The target is a methyltransferase type 11 domain-containing protein from Bradyrhizobium. Its site is largely helical, with many aliphatic and aromatic side chains, bordered by loops and polar groups. The starting binder was a three-helix minibinder of 69 residues.

Target sequence: MDADTVHTEALAPTFSSAIADAHNYMDWIVGTFRSYLGRNVLEVGIGHGSYYEYLSKRGGYRGVDIDPANVEGSRARYPGGDFELADICSEEFRSRFGPGKVDTVVCCNVIEHIEDDNRAVANLANALVSGGHLLILVPALQQLYGELDRLAGHYRRYDKEMMLKACNGAPIEILELRYFNSIGGLAWWVNRFARHQSLDAAAVNAQIRIFDKYILPISRLVDPVTRGFFGQSLICVATRK

Starting binder: SEDEELFEEFLTLALNAAIISYAINNGISKADLAKMLNAASSPSEEELEIARRLLRPLFPVYKELKEAD

Backbone model:
């Protein structure tokens, strides 16, 4: 192991290295998509690059984000990766990333931020080869919409009907539509804000690791019972016609 | 009792799960997550009782995970 790599991560980032250390949660999400991942993956909404190591080992990877800071940060963190600035609703995105450029599109926590989510889905579908897969994860259940969603800039949370409407008119067929993370959903339903006391940055790191170690495995255990009707997130798997 | 204290710990951590998983999903900074957790209002007593009832059957799994440490 290269000591320089460890030194850089331990000292440099003021941002969320502990959030990146939620490996069990990331493994669970990727696990739901794994059988649909092809060799040429476009990731939309790269954020801090948390999915890069999971998605890039399959052949080809391209990541896009509308926020230049996310693109620059991901390039710095993963210099070998292809990270590009793009607005998925733009004609530039549609022409540059389509038609039929990739066999997989991964779109986690993006379209809830887009007012015209139908246009976004159509452009993502256009990027796919015939038989390729569109993999979407979004916040679930409009009944749970609240202050945290407003602060995040979410136009909506999705139920199955809303996802069907978002996909309407695009050349795709939905293969799976299911809820995800039942304890997260329960917690959101009970209280959109936690009962926790004052926390500093170090305590936040501990909370993330405790969540990933102790709560997530329990949520994952319950998920097969609840995934038909309830969860914090909705997963949609679609195939390009 | 020790079990009731441990269950209340489990309840608190489970209720934090919504904000933490939201922060992970949306790339929220540690500083912003701290603000959200610090600004959170308490749930109603009715919401707490519902949460306790739904989480009680899962407590043995939490207990086993803690003891495996």
């Amino acid at each position: 192991m290269d000591a320089d790599t460890v030194h850089t991560e331990a000292l440099a980032p003021t941002f969320s290295s502990a959030i990146a250390d939620a490996h069990n949660y990331m493994d669970w999400i990727v696990g739901t998509f794994r059988s649909y991942l092809g060799r040429n993956v476009l990731e939309v909404g790269i954020g801090h690059g948390s999915y890069y190591e999971y998605l890039s080992k399959r052949g080809g990877y391209r990541g896009v984000d509308i926020d230049p800071a996310n693109v620059e940060g991901s390039r710095a963190r993963y210099p070998g990766g292809d990270f590009e600035l793009a607005d998925i609703c733009s004609e530039e995105f549609r022409s540059r990333f389509g038609p039929g450029k990739v066999d997989t599109v991964v779109c986690c926590n993006v379209i809830e931020h887009i007012e015209d989510d139908n246009r976004a889905v159509a452009n993502l579908a256009n990027a796919l080869v015939s038989g390729g897969h569109l993999l979407i994860l979004v916040p679930a259940l409009q009944q749970l919409y609240g202050e945290l969603d407003r602060l995040a800039g979410h136009y909506r949370r999705y139920d199955k009907e809303m996802m069907l409407k978002a996909c309407n008119g695009a050349p795709i067929e939905i293969l799976e539509l299911r809820y995800f993370n039942s304890i997260g959903g329960l917690a959101w339903w009970v209280n959109r804000f936690a009962r926790h006391q004052s926390l500093d940055a170090a305590a936040v790191n501990a909370q993330i690791r405790i969540f990933d170690k102790y709560i997530l495995p329990i949520s994952r255990l319950v998920d097969p019972v609840t995934r038909g009707f309830f969860g914090q997130s909705l997963i949609c798997v679609a195939t390009r016609k | 009792s020790e079990d009731e204290e441990l269950f209340e710990e489990f309840l608190t951590l489970a209720l934090n799960a919504a904000i933490i998983s939201y922060a992970i999903n949306n790339g929220i900074s540690k500083a912003d997550l701290a603000k959200m957790l610090n600004a959170a209002s308490s749930p109603s007593e009715e919401e707490l009782e519902i949460a306790r009832r739904l989480l009680r059957p899962l407590f043995p799994v939490y207990k086993e995970l803690k003891e495996a440490d």

All structures and binding effects described here were predicted by computation, and none is an experimental finding.

## Design 1: I24V/L58I

I24V/L58I was predicted to be deleterious. In the starting binder, Ile24 lay against the target's Ile19, Ala22, Tyr25 and Phe211, and Leu58 against its Ile218 and Val222. The variant could not be placed reliably. Shortening one side chain and rebranching the other may have spoiled their fit, but neither edit was tested alone.

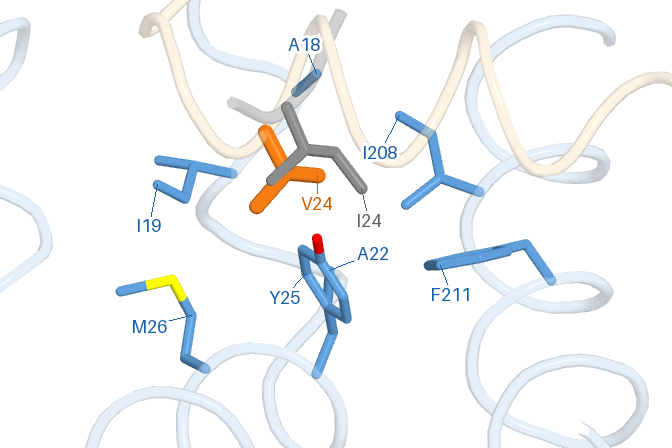
I24V near target Ile19, Tyr25 and Phe211, with the old side chain gray, the new one orange and target residues blue. Dashes in these pictures mark polar contacts in a single prediction; the text counts only contacts that most of the models share.

## Design 2: L11E

L11E left predicted affinity essentially unchanged. Neither leucine nor glutamate at this first-helix position kept a steady contact with the target, which probably explains why a charge was tolerated. The edit was not kept.

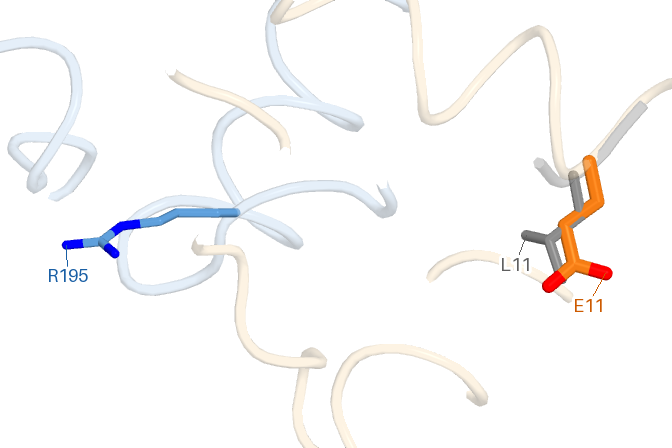
L11E with target Arg195.

## Design 3: S42E

With S42E, predicted affinity increased, and this became the best design so far. The binder's loop residue Ser42 had only grazed target Arg195, and Glu42 only grazed Arg192. A negative charge may suit these arginines, but no firm contact accounted for the gain.

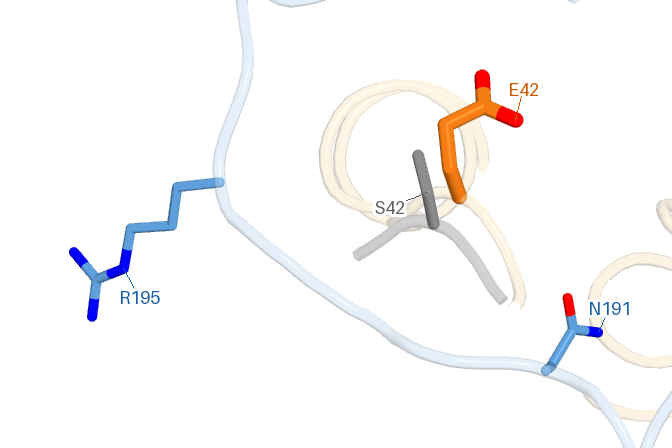
S42E with target Asn191 and Arg195.

## Design 4: F10Q

The modelled interface deteriorated sharply with F10Q. Phe10, on the binder's first helix, had covered target Ile215 and Ile218, and with glutamine no dependable binding mode emerged. A polar amide is probably a poor partner for two isoleucines.

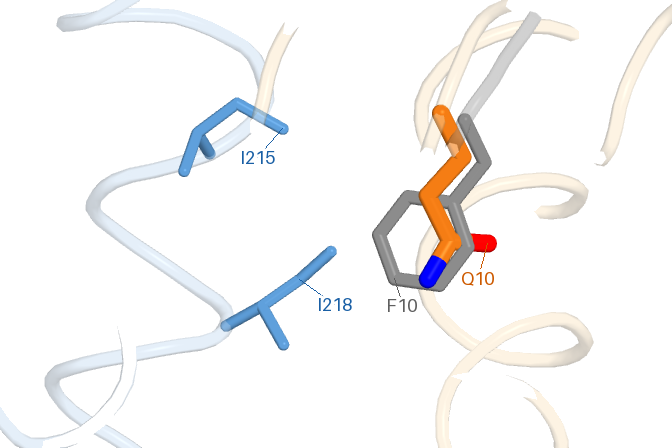
F10Q with target Ile215 and Ile218.

## Design 5: N25D

N25D was predicted to be neutral and was set aside. Like the binder's Asn25, aspartate hydrogen-bonded to target Tyr25 and rested against Tyr25 and Asn109, although a backbone hydrogen bond to Asn109 disappeared. The similar shapes of the two side chains may explain the tolerance.

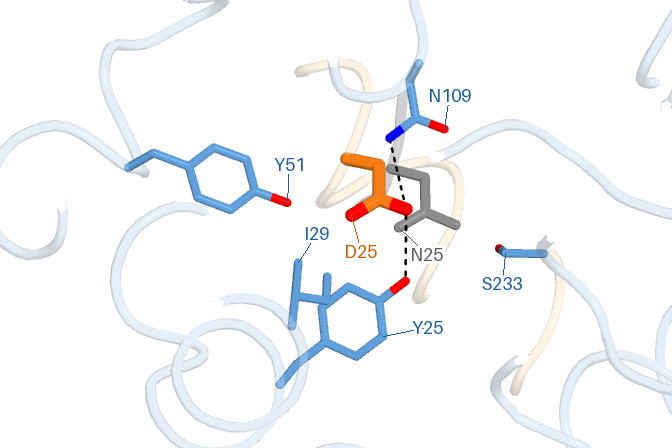
N25D with target Tyr25 and Asn109.

## Design 6: Y62H/D69E

The Y62H/D69E variant was predicted to bind more weakly than the best design so far. In the third helix, Tyr62 had reached target Tyr214 and Ile218, whereas histidine reached only Tyr214. At the binder's C-terminus, Glu69 retained the hydrogen bond to Tyr214 but lost Asp69's packing on that ring and its salt bridge with target Lys213. Either edit could have been responsible.

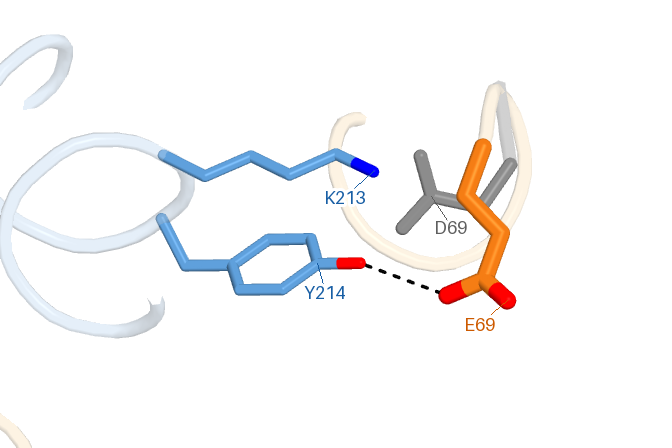
D69E with target Lys213 and Tyr214.

## Design 7: Y62E

Predicted affinity decreased steeply with Y62E. The binder lost the ring that had lain against target Tyr214 and Ile218, and its placement became uncertain. Together with the histidine variant, this suggested that position 62 needs a large, mostly nonpolar surface.

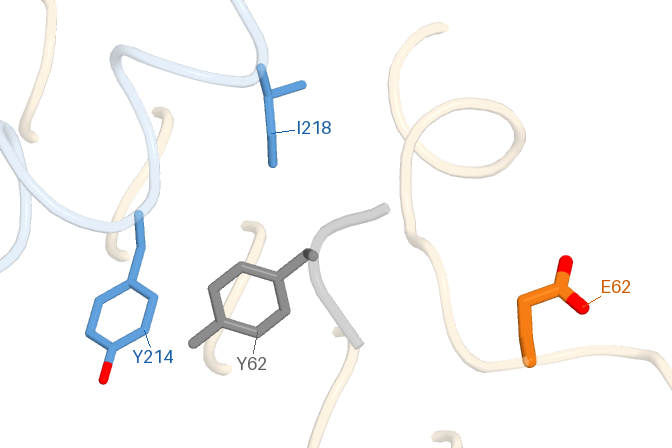
Y62E laid onto the earlier design's pose, with target Tyr214 and Ile218.

## Design 8: M36F

M36F made little difference to predicted affinity and was not adopted. Met36, in the second helix, touched target Leu148, and phenylalanine added Leu151. Binder contacts with target Phe193 and Ser198 were lost elsewhere, perhaps offsetting the extra packing.

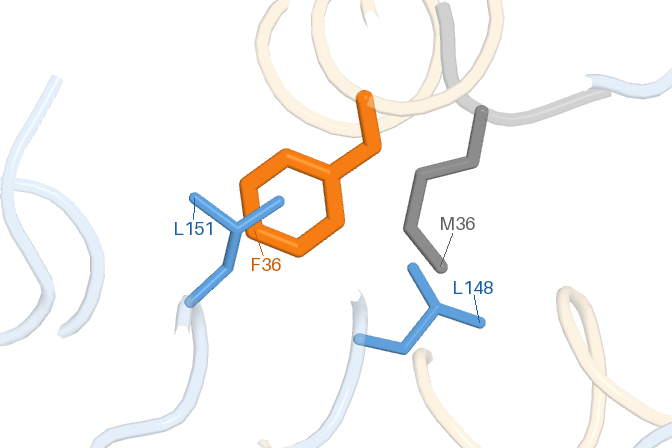
M36F with target Leu148 and Leu151.

## Design 9: F10S

F10S was predicted to be strongly deleterious. Serine scarcely reached target Ile215 and no longer met Ile218, which also lost its contact with binder Leu65. Both polar replacements of Phe10 had now been very costly, pointing to a need for hydrophobic bulk here.

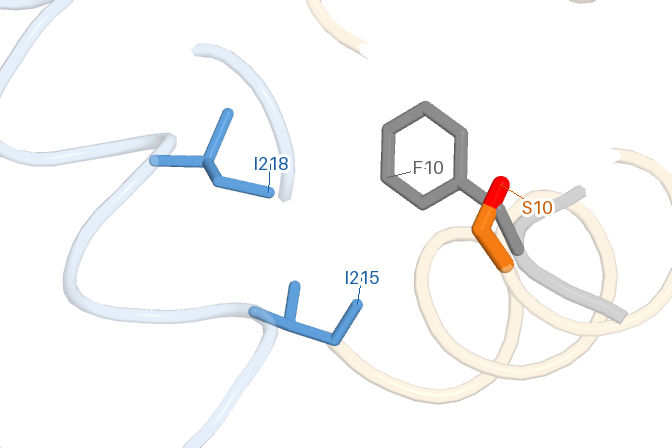
F10S with target Ile215 and Ile218.

## Design 10: L55G

With L55G, the binder was predicted to bind far more weakly. Leu55, in the third helix, had rested on target Leu186, and the variant had no reliable docked position. Glycine removes that packing and also tends to destabilize helices, so both effects may have contributed.

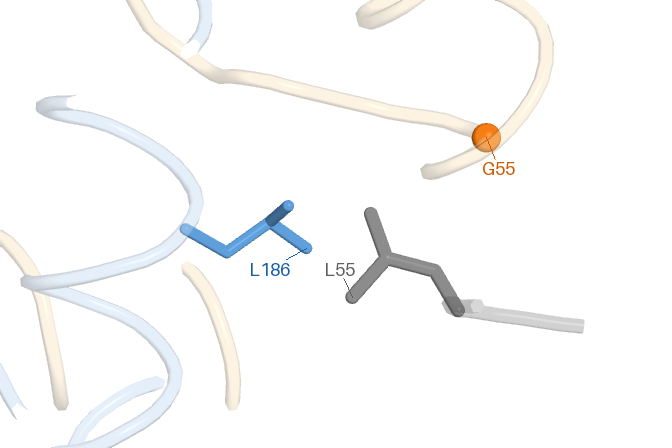
L55G laid onto the earlier design's pose, with target Leu186.

## Design 11: L55H

L55H decreased predicted affinity. Histidine still touched target Leu186, but nearby binder Leu58 lost target Val222 and picked up Ile183. Filling the space was apparently better than leaving it empty, as glycine had, yet a polar ring seemed to suit this surface less well than leucine.

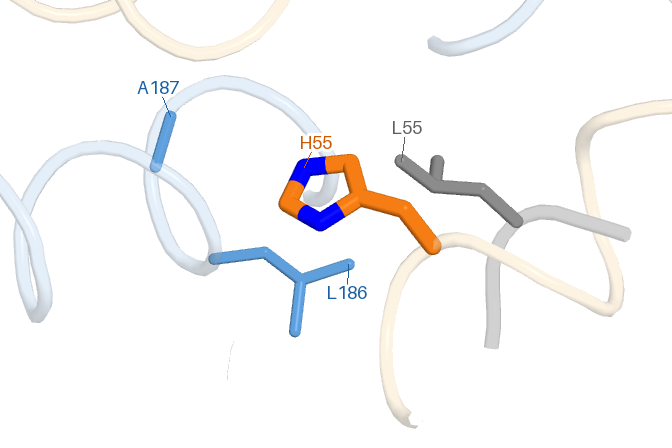
L55H with target Leu186 and Ala187.

## Design 12: I28N/L65Q

The modelled interface deteriorated with I28N/L65Q. The binder's loop position 28 only brushed the target with either side chain. In the third helix, Leu65 had contacted target Tyr214 and Ile218, while glutamine kept only Tyr214. Lost hydrophobic packing is a plausible cause, though the edits were not separated.

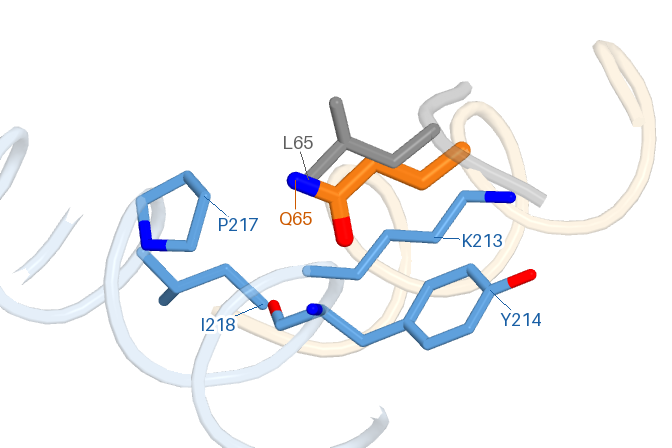
L65Q with target Tyr214, Pro217 and Ile218.

## Design 13: A18G/Y22F

A18G/Y22F was predicted to be beneficial, and both first-helix edits joined S42E in the best design so far. Gly18 gave up alanine's packing against target Ala187 and Trp188 but preserved the backbone hydrogen bond to Gln232. Phe22 stayed against target Leu148, Ala152 and Trp188, without tyrosine's hydrogen bond to the Leu148 backbone. This nonpolar pocket may prefer a ring with no hydroxyl to bury, but the gain belonged to the pair.

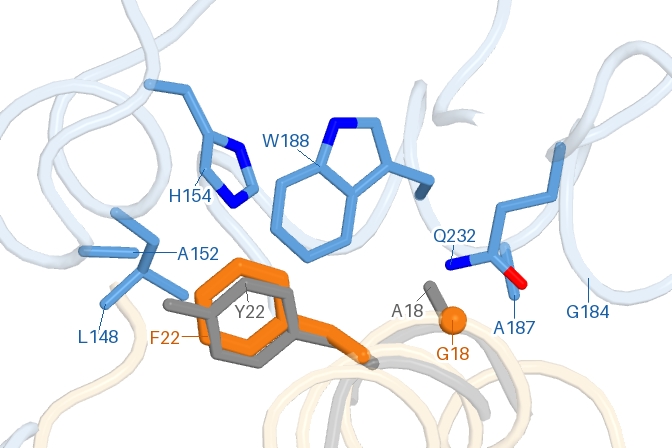
Y22F and A18G with target Leu148, Ala152, Ala187, Trp188 and Gln232.

## Design 14: G18A/G27N

Predicted affinity held about level with G18A/G27N, and neither edit was retained. The binder's restored Ala18 regained target Ala187 and Trp188. In the loop, Asn27 leaned on target Gly47 and His48, replacing glycine's backbone hydrogen bond to His48. This hinted that Gly18 was dispensable, although the second edit could have masked a cost.

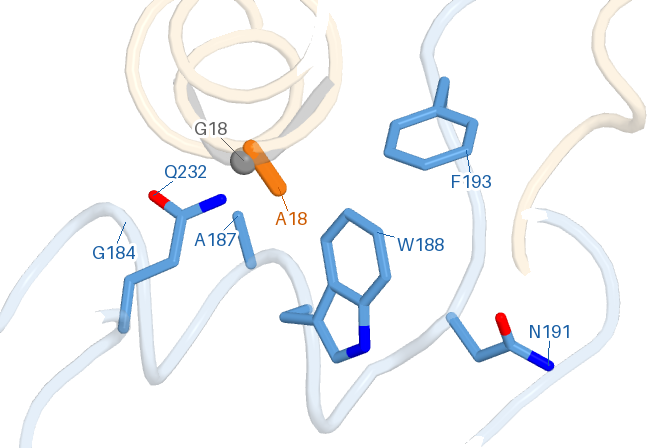
G18A with target Ala187, Trp188 and Gln232.

## Design 15: E47K

The modelled interface improved with E47K, which was carried into the best design so far. Glu47, in the third helix, had touched target Trp189 and formed a salt bridge with Arg192. Lysine gave up that bridge, hydrogen-bonded to the Trp189 backbone and lay along both Trp189 and Val190. Its long hydrocarbon stem and terminal donor apparently suited this edge better than an ion pair did.

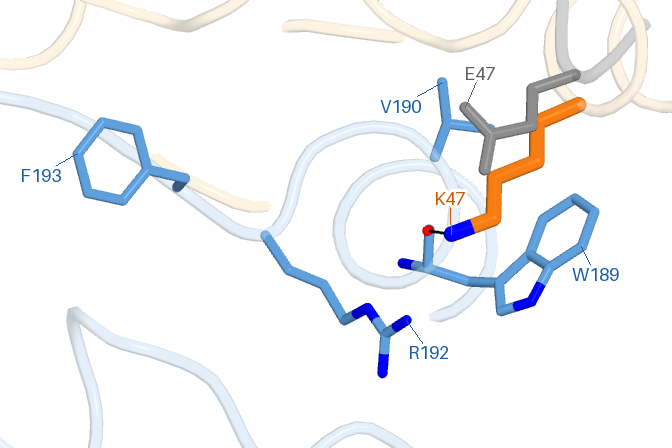
E47K with target Trp189, Val190 and Arg192.

## Design 16: K30I

K30I was predicted to be neutral and was not kept. Lys30, in the second helix, had a salt bridge to target Asp21, hydrogen bonds with Ser16 and Asn205, and broad packing that included Val204 and Ile208. Isoleucine retained only Val204. New packing by binder Ile19, Ile20 and Leu37 may have compensated, but the contacts did not clearly explain so small an effect.

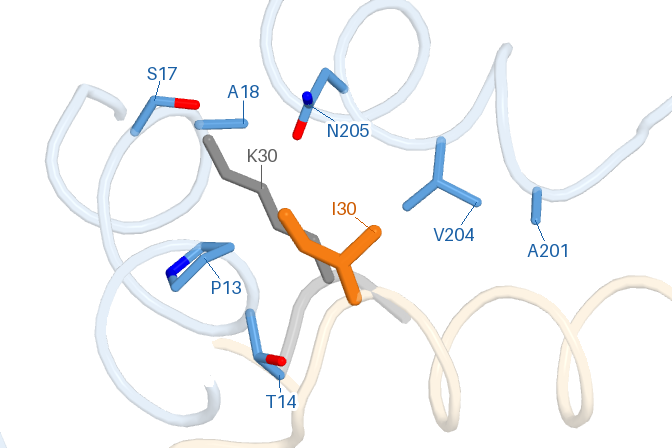
K30I with target Ser17, Ala18, Val204 and Asn205.

## Design 17: A51N/V61A

A51N/V61A, both in the third helix, produced no clear change in predicted affinity and was set aside. Asn51 kept alanine's contact with target Leu186 and added Val190, while Ala61 largely withdrew from target Ile218 and Leu221, which valine had covered. The effects may have cancelled, or both may have been small.

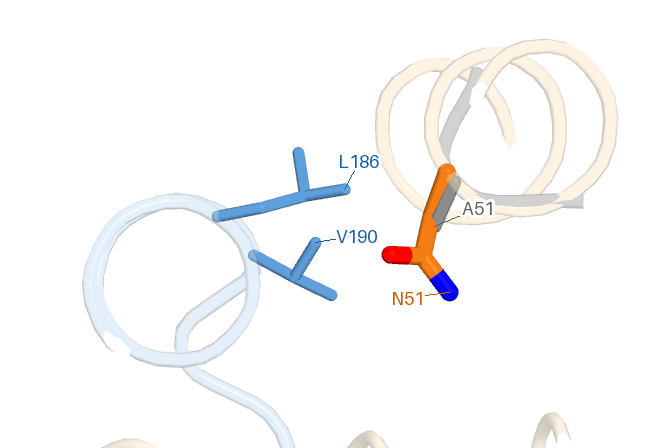
A51N with target Leu186 and Val190.

## What the target wants from a binder

The best overall was design 15, carrying A18G/Y22F/S42E/E47K. It had a confidently modelled interface and was predicted to bind much more tightly than the starting binder.

Final binder: SEDEELFEEFLTLALNAGIISFAINNGISKADLAKMLNAASEPSEEKLEIARRLLRPLFPVYKELKEAD

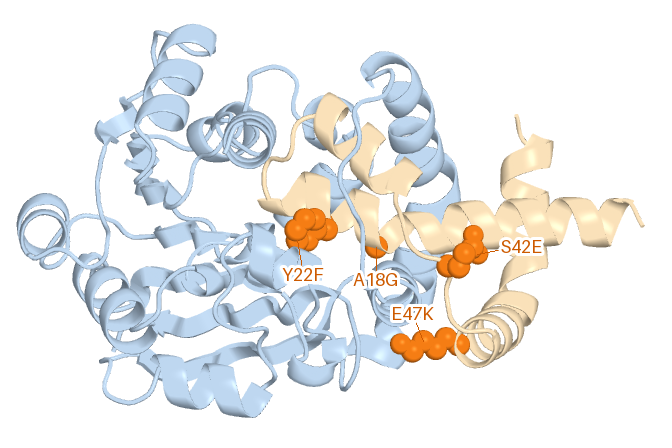
The final complex, with the target pale blue, the binder pale orange and side chains that differ from the start as orange spheres.

The predictions favored hydrophobic coverage of the target's helices. The clearest requirements were binder Phe10 against target Ile215 and Ile218, Tyr62 against Tyr214 and Ile218, and Leu55 against Ile183 and Leu186. Paired edits gave less direct support for keeping the binder's aliphatic Ile24, Leu58 and Leu65, and its Asp69 beside target Lys213.

They also favored binder Phe22 by target Leu148 and Trp188, in combination with Gly18, along with glutamate at 42 near the target's arginines and lysine at 47 along Trp189 and Val190. Binder positions 11, 25, 30 and 36 tolerated the replacements tried. The main edits to avoid, according to the predictions, were those putting small, polar or charged side chains at binder positions 10, 55 and 62.